# Mutations in a nanobody directed at a Holdemania phage holin

A phenylalanine on a helical face lay at the centre of the site, flanked by small and polar residues, with a glycine-rich loop nearby. The target was a phage holin from Holdemania, possibly a single domain of it, and the binder was a nanobody. All structures and changes in binding came from computation, not from experiment.

Target sequence: MLEFISTHIMEFGWTCIVGILAMLYKTIQKNFKKVLADNQNMKFGVQAVLHDRLIQKCTYIIQRGHVTTDDLDELEELNKPYKALGGNGTVKTALEKVKQLPLK

Starting nanobody: QVQLVESGGGSVQPGGSLRLSCVVSGYTYSITIVGWFRQVPGKGLEWVSGINWEDGDPYYADSVKGRFTISQDNAKNTVYLQMNSLKPEDTAMYYCAARAIDYYDGYSDIYWGKGTQVTVSS

A model of the two together, with the target as the first chain:
Amino acid sequence: MLEFISTHIMEFGWTCIVGILAMLYKTIQKNFKKVLADNQNMKFGVQAVLHDRLIQKCTYIIQRGHVTTDDLDELEELNKPYKALGGNGTVKTALEKVKQLPLK
Amino acid sequence: QVQLVESGGGSVQPGGSLRLSCVVSGYTYSITIVGWFRQVPGKGLEWVSGINWEDGDPYYADSVKGRFTISQDNAKNTVYLQMNSLKPEDTAMYYCAARAIDYYDGYSDIYWGKGTQVTVSS
């Protein structure tokens, strides 16, 4: 009787430990997925605003027909964080067009 | 590469409802998130809502929580914004935008719709 109870207590204890670890793993995994999703949403918001600002500024400069050193500095300040968020594409094309304009 | 077309804008009285639609086409495999921004003339863009493309998890700005609901229909590649209890302050041009990853260089880009006007006035 006592030996049987002692043996099953050890097995029960191990089963409880494994169950607690599985619960903790699932909780950590769920929280990590949430942090990744929140991170993607924050990147989206910031990247979209920077994209709009960069395209708007490039379009203005292109319509004006020339670029200044102040324009290029301002574009670089905006493009740096945009690229850090993984941005490229249409902003890169617009910046290349601005750099081909006469410098004043 | 990715094209977005908004619809469903219009004029309503305060307290009314509208449902905006954004149909997404092109290389939809690359999309990570789709969302709504709004802009009042003379002011900057304001983020309104976003939805994770893969799992449908929604996100909202504090100013619209409880009044707006974002959803998606993956079979139709469409994102909806249900706007309830509309206020005059919600009057703006509403833009759909998508963040997509470029397979070619591994970087991302933002694709914008042309916008749909929402006007809330008595």

Numbering is sequential along each chain and follows no antibody scheme. Initially, binder Ile33, Phe37, Ala97, Arg99 and Ile110 surrounded that phenylalanine, target Phe44. The CDR3 loop also reached target His51 and the loop at Gly86–Gly89. All mutations were in the binder, and each step was compared with the reference, the best design up to that point.

## Step 1: p.Tyr107Arg

The modelled interface after p.Tyr107Arg was plausibly less stable. Tyr107, in CDR3, had packed against target Asn88, whereas the arginine variant could not be placed reliably. A flexible, charged chain may cover this loop less well than a flat ring.

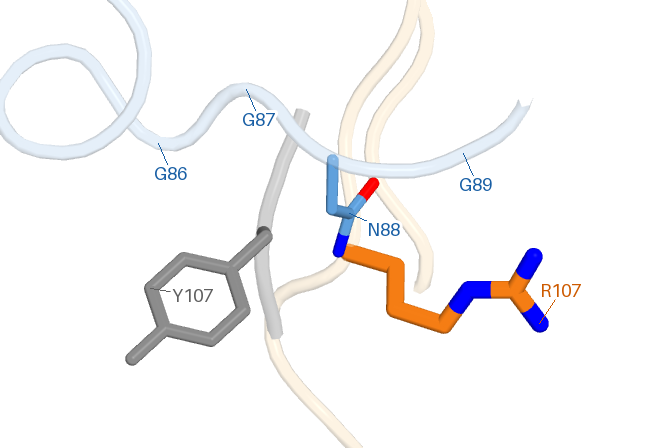
The p.Tyr107Arg site with target Gly86–Gly89, showing the old side chain in gray, the new one in orange and the target in blue. Only one of the repeated predictions is pictured each time, with dashes for its possible hydrogen bonds; some don't hold up in repeat predictions, and the text doesn't count them.

## Step 2: p.Ile110Tyr

What p.Ile110Tyr produced was weaker predicted binding. Ile110, in CDR3, had rested on target Phe44, Gln47, Ala48 and His51, with its backbone hydrogen-bonded to His51. The variant's position was uncertain, suggesting that a long phenolic side chain fitted this helical surface poorly.

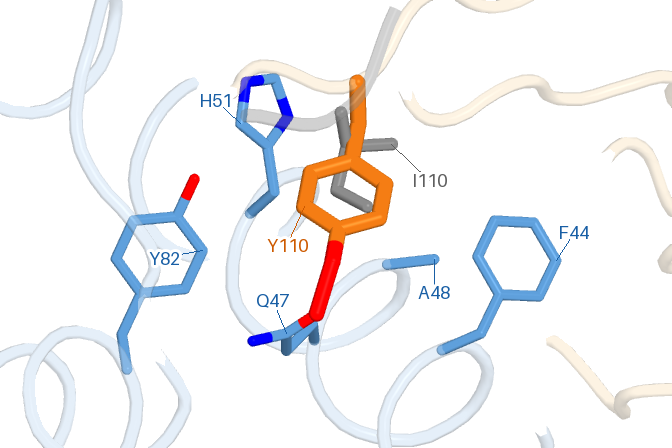
The p.Ile110Tyr site with target Phe44, Gln47, Ala48, His51 and Tyr82.

## Step 3: p.Ile101Val

In the prediction, p.Ile101Val made the nanobody neither appreciably tighter nor looser. Neither side chain at this CDR3 position touched the target consistently, so the lost methyl group probably mattered little. The reference was kept.

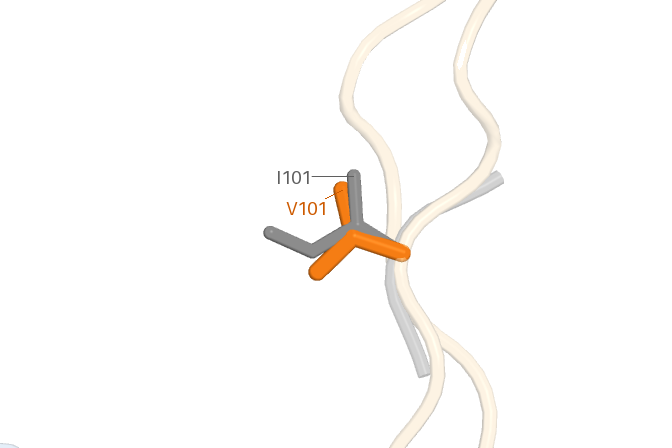
The p.Ile101Val site, with no target residue close enough to be drawn.

## Step 4: p.Ala98Gly

Incorporating p.Ala98Gly left predicted affinity about the same. Alanine and glycine at this CDR3 position both only grazed target Phe44, so there was little packing to lose. The mutation was not retained.

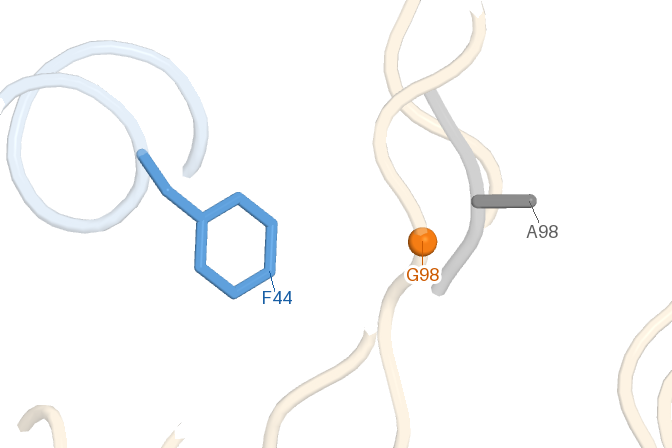
The p.Ala98Gly site with target Phe44.

## Step 5: p.Arg99Lys + p.Ser108Thr

Under p.Arg99Lys + p.Ser108Thr, computed affinity went down. In CDR3, Arg99 had packed on target Phe44 and hydrogen-bonded to Gln40 and Gln47. Ser108 had bonded to target Gln47 and the Gly86 backbone, while its main chain paired with Gly86 and Asn88.

No dependable complex emerged. Lysine keeps the charge but lacks arginine's flat, multi-donor head, a possible cause that could not be separated from the threonine.

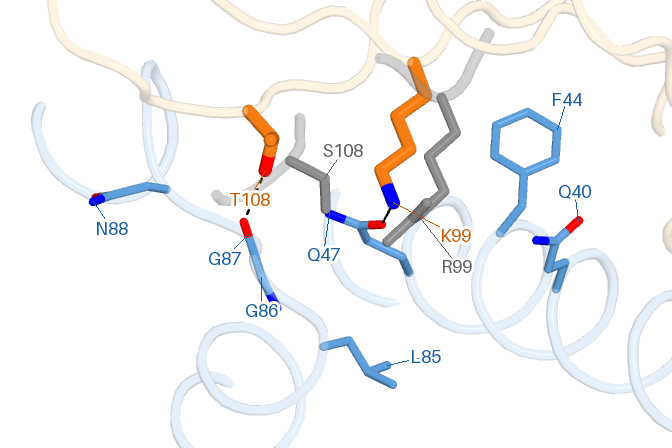
The p.Arg99Lys + p.Ser108Thr sites with target Gln40, Phe44, Gln47 and Leu85–Asn88.

## Step 6: p.Ser108Lys + p.Ile110Thr

The pair p.Ser108Lys + p.Ile110Thr appeared detrimental to predicted binding, and the binding mode was unresolved. Lysine put a long, charged chain where serine had bonded to the target loop. Threonine made the contact with target Phe44 and Ala48 smaller and more polar. Either could have been responsible.

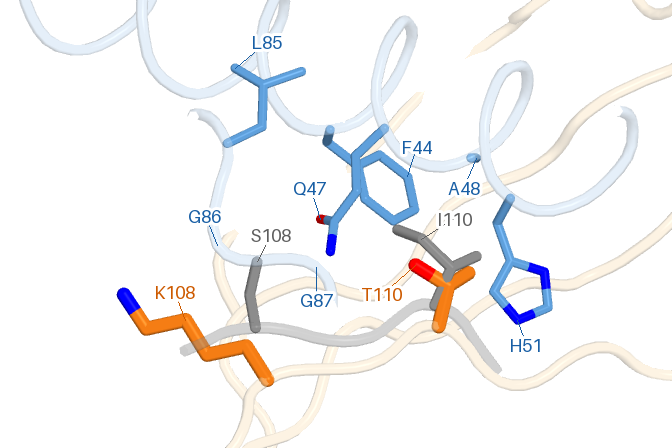
The p.Ser108Lys + p.Ile110Thr sites with target Phe44, Gln47, Ala48, His51 and Leu85–Gly87.

## Step 7: p.Ala97Ile

After p.Ala97Ile, the computed interface was plausibly less stable. Ala97, at the base of CDR3, had packed directly on target Phe44, and the variant lacked a well-defined orientation. Isoleucine probably filled space that the target's ring needed.

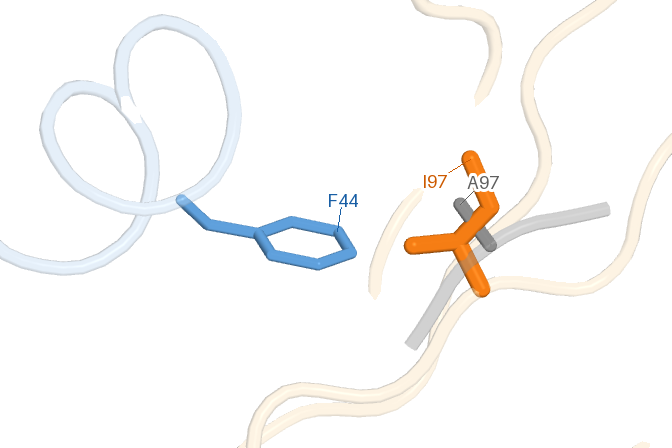
The p.Ala97Ile site with target Phe44.

## Step 8: p.Gly35Lys + p.Ala97Leu + p.Asp109Ser

The result of p.Gly35Lys + p.Ala97Leu + p.Asp109Ser was weaker predicted binding. Gly35, in CDR1, had skimmed target Phe44, and Ala97 had packed on it. Asp109, in CDR3, had hydrogen-bonded to target His51, Tyr82 and Thr90 and rested on Gly89. The variant could not be positioned with confidence, which may reflect crowding of the ring, loss of the carboxylate, or both.

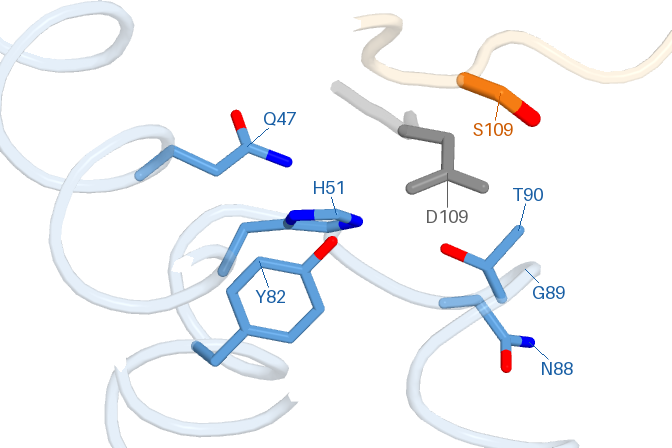
The p.Asp109Ser site, laid onto the reference pose, with target Gln47, His51, Tyr82 and Asn88–Thr90.

## Step 9: p.Thr32Asp

According to the prediction, p.Thr32Asp likely made the nanobody a tighter binder. Neither residue at this CDR1 position held a steady target contact. However, binder Ile33 gained packing on target Gln40, and binder Asn52 gained a hydrogen bond to target Asn41. The effect may therefore have been indirect, through the seating of nearby loops. This variant became the reference.

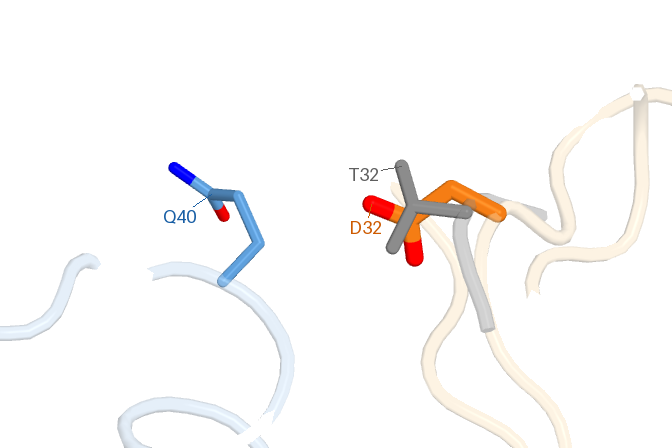
The p.Thr32Asp site with target Gln40.

## Step 10: p.Arg99Tyr

Incorporating p.Arg99Tyr sharply reduced predicted affinity and left no credible binding mode. Arginine had both covered target Phe44 and bridged Gln40 and Gln47. Tyrosine can pack against a ring, but its lone hydroxyl probably could not serve both amides.

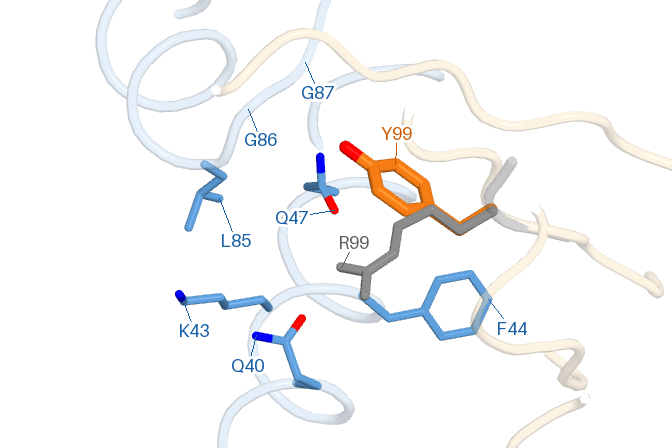
The p.Arg99Tyr site, laid onto the reference pose, with target Gln40, Lys43, Phe44, Gln47 and Leu85–Gly87.

## Step 11: p.Gly35His + p.Tyr107Glu

Under p.Gly35His + p.Tyr107Glu, modelled affinity fell steeply, and the nanobody's placement was uncertain. Histidine added bulk where glycine had just brushed target Phe44. Glutamate replaced a ring that had lain on target Gly86 and Asn88. Crowding and lost packing were both plausible, but neither was isolated.

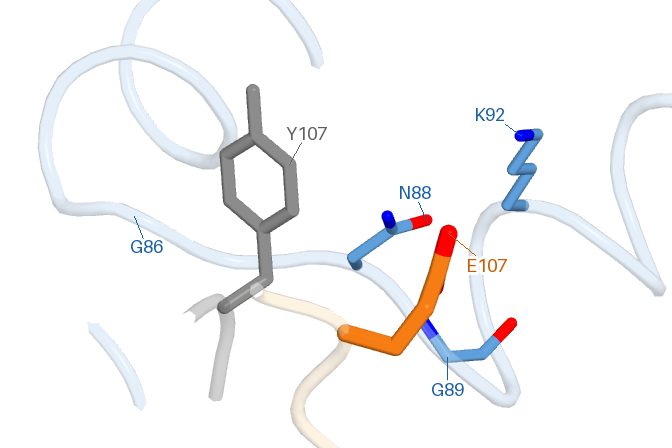
The p.Tyr107Glu site, laid onto the reference pose, with target Gly86, Asn88, Gly89 and Lys92.

## Step 12: p.Ile33Phe + p.Asp109Gln + p.Ile110Trp

The combination p.Ile33Phe + p.Asp109Gln + p.Ile110Trp appeared highly detrimental to computed binding. Large aromatics replaced the two isoleucines flanking target Phe44, and a longer, neutral amide replaced the carboxylate bonded to target His51 and Thr90. Without a trustworthy complex, the loss could not be assigned to any one change.

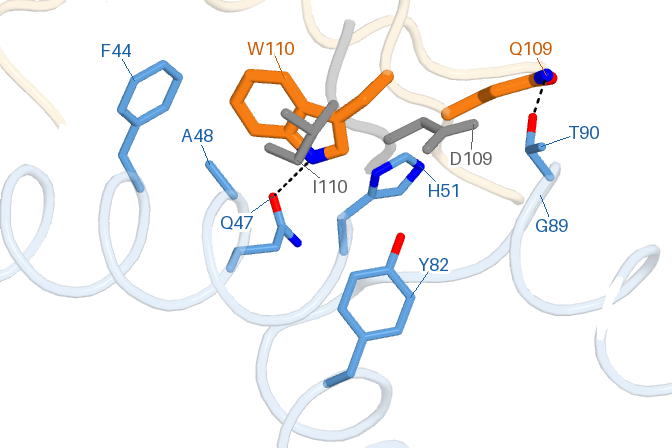
The p.Asp109Gln + p.Ile110Trp sites with target Phe44, Gln47, Ala48, His51, Tyr82, Gly89 and Thr90.

## Step 13: p.Ile33Lys + p.Gly35Ile

The predicted interface after p.Ile33Lys + p.Gly35Ile was plausibly far less stable, with no settled arrangement. Ile33, in CDR1, had packed on target Gln40 and Phe44. Lysine may have brought an unpaired charge to that contact, while isoleucine at binder position 35 may have obstructed the ring.

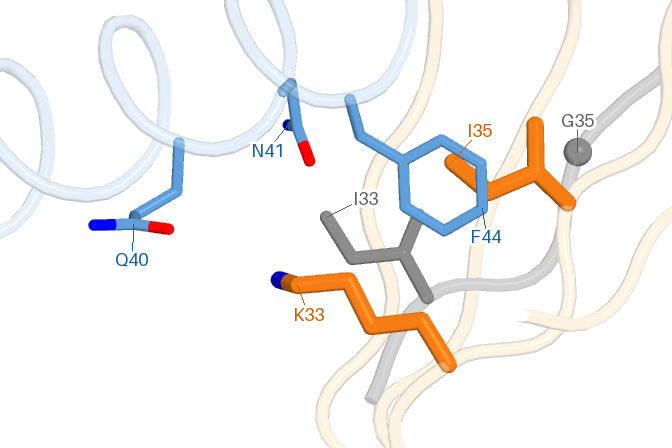
The p.Ile33Lys + p.Gly35Ile sites with target Gln40, Asn41 and Phe44.

## Step 14: p.Ile33Leu + p.Tyr107Pro + p.Ile110Tyr

What p.Ile33Leu + p.Tyr107Pro + p.Ile110Tyr produced was much weaker predicted binding, without a reliable structure. Leucine changed the branching beside target Phe44, and proline removed the ring on target Gly86 and Asn88 while constraining the CDR3 backbone. Tyr110 had been unfavorable alone in step 2 and probably contributed here.

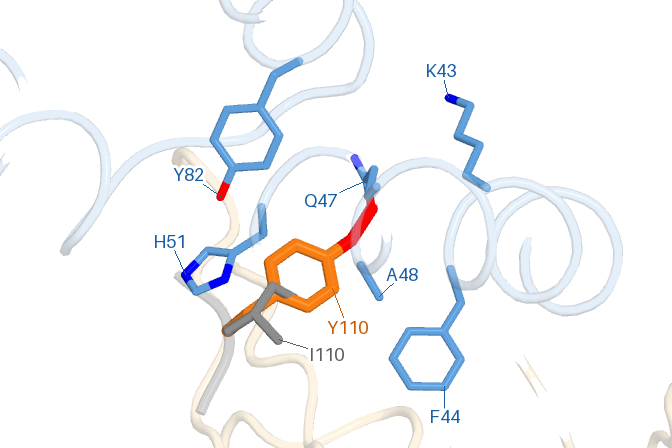
The p.Ile110Tyr site with target Lys43, Phe44, Gln47, Ala48, His51 and Tyr82.

## Step 15: p.Asp55Glu + p.Tyr59Met

By prediction, p.Asp55Glu + p.Tyr59Met likely made the nanobody a far tighter binder. In CDR2, Tyr59 had packed on target Ala37, Asp38 and Asn41, whereas methionine covered Asp38, Asn41 and Met42. Asp55 had made no lasting contact, and glutamate only brushed target Lys33.

Binder Asp57 now packed on target Ala37 and formed a salt bridge with Lys34, although it also approached the like-charged Asp38. Flexible methionine may have let CDR2 settle along the helix, but neither mutation was tested alone. Both entered the reference.

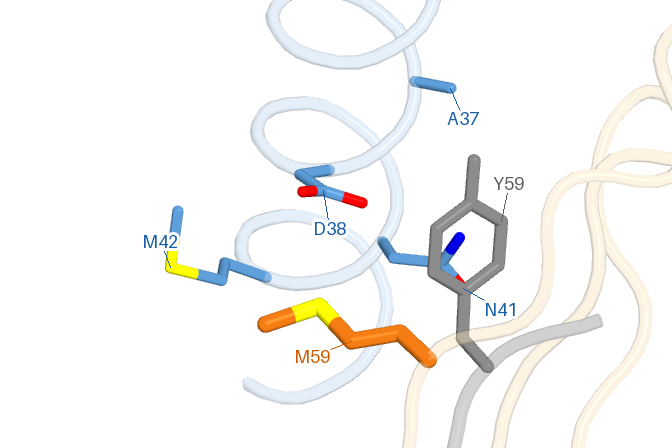
The p.Tyr59Met site with target Ala37, Asp38, Asn41 and Met42.

## Step 16: p.Ile33Val + p.Met59Phe + p.Tyr107Asn

Incorporating p.Ile33Val + p.Met59Phe + p.Tyr107Asn greatly reduced computed affinity. Val33 still packed on target Gln40 and Phe44, and Asn107 on target Asn88. Phe59 exchanged target Met42 for Ala37, resembling the original tyrosine.

Binder Asn52 gained a hydrogen bond to target Gln40, but binder Trp47 lost its packing on target Gly45. Binder Asp57 lost the salt bridge to target Lys34, along with its proximity to Asp38. A ring at position 59 may have undone the CDR2 fit, though the two smaller side chains could also have contributed.

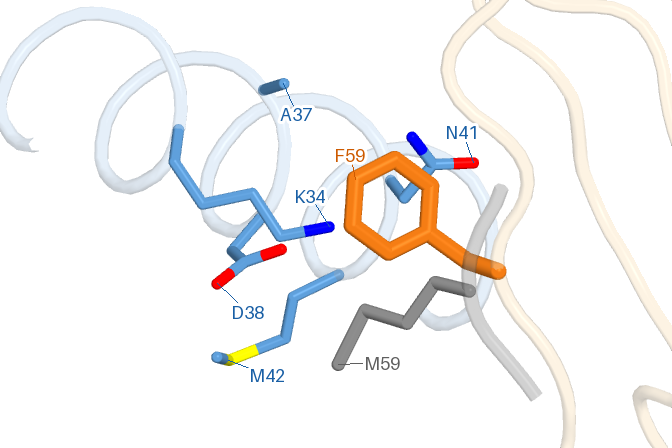
The p.Met59Phe site with target Lys34, Ala37, Asp38, Asn41 and Met42.

## Step 17: p.Asp57Glu + p.Ala100Ser + p.Ser108Ile

Under p.Asp57Glu + p.Ala100Ser + p.Ser108Ile, predicted affinity went up. Glu57 kept the salt bridge to target Lys34 and added packing on it, while remaining against Ala37 and near Asp38. CDR3 position 100 had no steady contact before or after.

Ile108 gave up serine's side-chain hydrogen bonds but packed on target Gln47, Tyr82, Gly86 and Gly87, preserving the backbone pairing with Gly86 and Asn88. Nonpolar packing may have outweighed the lost bonds, although the individual contributions were unknown. All three mutations joined the reference.

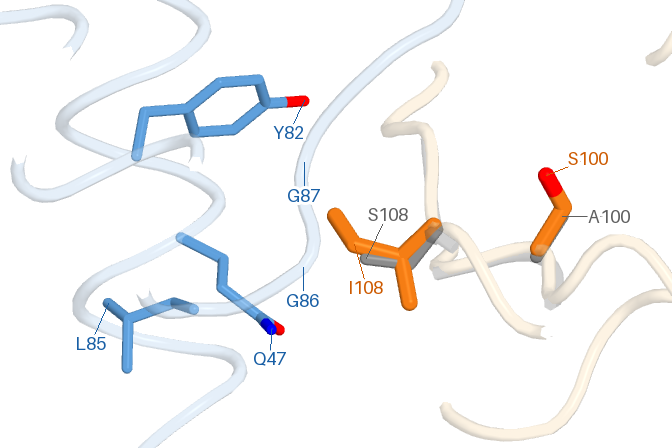
The p.Ala100Ser + p.Ser108Ile sites with target Gln47, Tyr82 and Leu85–Gly87.

## Step 18: p.Asn52Tyr + p.Arg99Tyr + p.Ile110Leu

The set p.Asn52Tyr + p.Arg99Tyr + p.Ile110Leu appeared severely detrimental to predicted binding, and no convincing complex was obtained. It replaced the CDR2 amide bonded to target Asn41, removed the arginine bridging target Gln40 and Gln47, and reshaped the side chain on target Phe44 and Ala48. Given step 10, Tyr99 may have been sufficient to explain the decline.

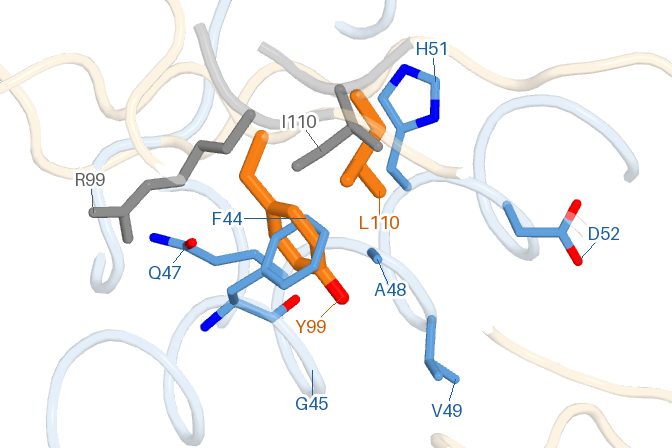
The p.Arg99Tyr + p.Ile110Leu sites, laid onto the reference pose, with target Phe44, Gly45, Gln47–Val49, His51 and Asp52.

## The resulting design

The best design came from step 17 and carried p.Thr32Asp + p.Asp55Glu + p.Asp57Glu + p.Tyr59Met + p.Ala100Ser + p.Ser108Ile. It was predicted to bind far better than the starting nanobody, with moderate confidence in the modelled interface.

Final nanobody: QVQLVESGGGSVQPGGSLRLSCVVSGYTYSIDIVGWFRQVPGKGLEWVSGINWEEGEPMYADSVKGRFTISQDNAKNTVYLQMNSLKPEDTAMYYCAARSIDYYDGYIDIYWGKGTQVTVSS

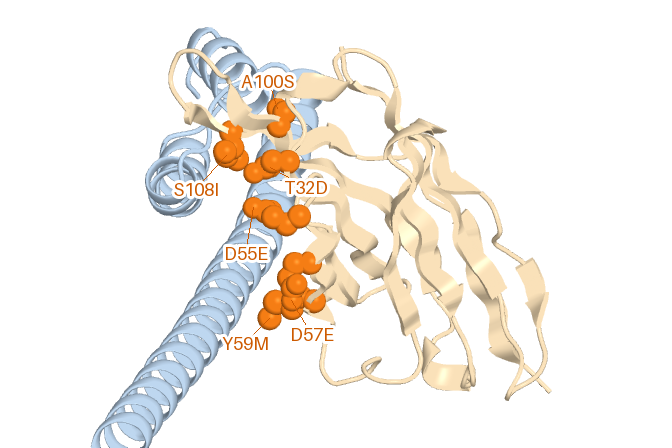
The final complex, with the target in pale blue, the binder in pale orange and side chains differing from the start as orange spheres.

## What the predictions favored

The predictions favored a close-fitting cradle for target Phe44, formed by binder Ile33, Phe37, Arg99 and Ile110, with small residues at 35 and 97. Arg99 also supplied hydrogen bonds to target Gln40 and Gln47. Binder Leu45, Trp47 and Trp112 extended the packing along the helix and were never varied.

At the target loop, the preferred designs had an aromatic Tyr107, a nonpolar Ile108 with its backbone pairing intact, and an acidic Asp109 facing target His51 and Thr90. In CDR2, they had Asn52 bonded to target Asn41, a flexible Met59 reaching target Met42, and an acidic residue at 57 paired with target Lys34. These preferences, apart from Tyr107, rested on combined mutations. Binder Asp32 was beneficial in the predictions on its own, apparently indirectly.

The clearest changes to avoid were isoleucine at binder position 97, tyrosine at 99 or 110, and arginine at 107, each predicted to weaken binding by itself. Bulk at 35, replacement of Ile33 or Asp109, and a return to a ring at 59 were disfavored only in combinations.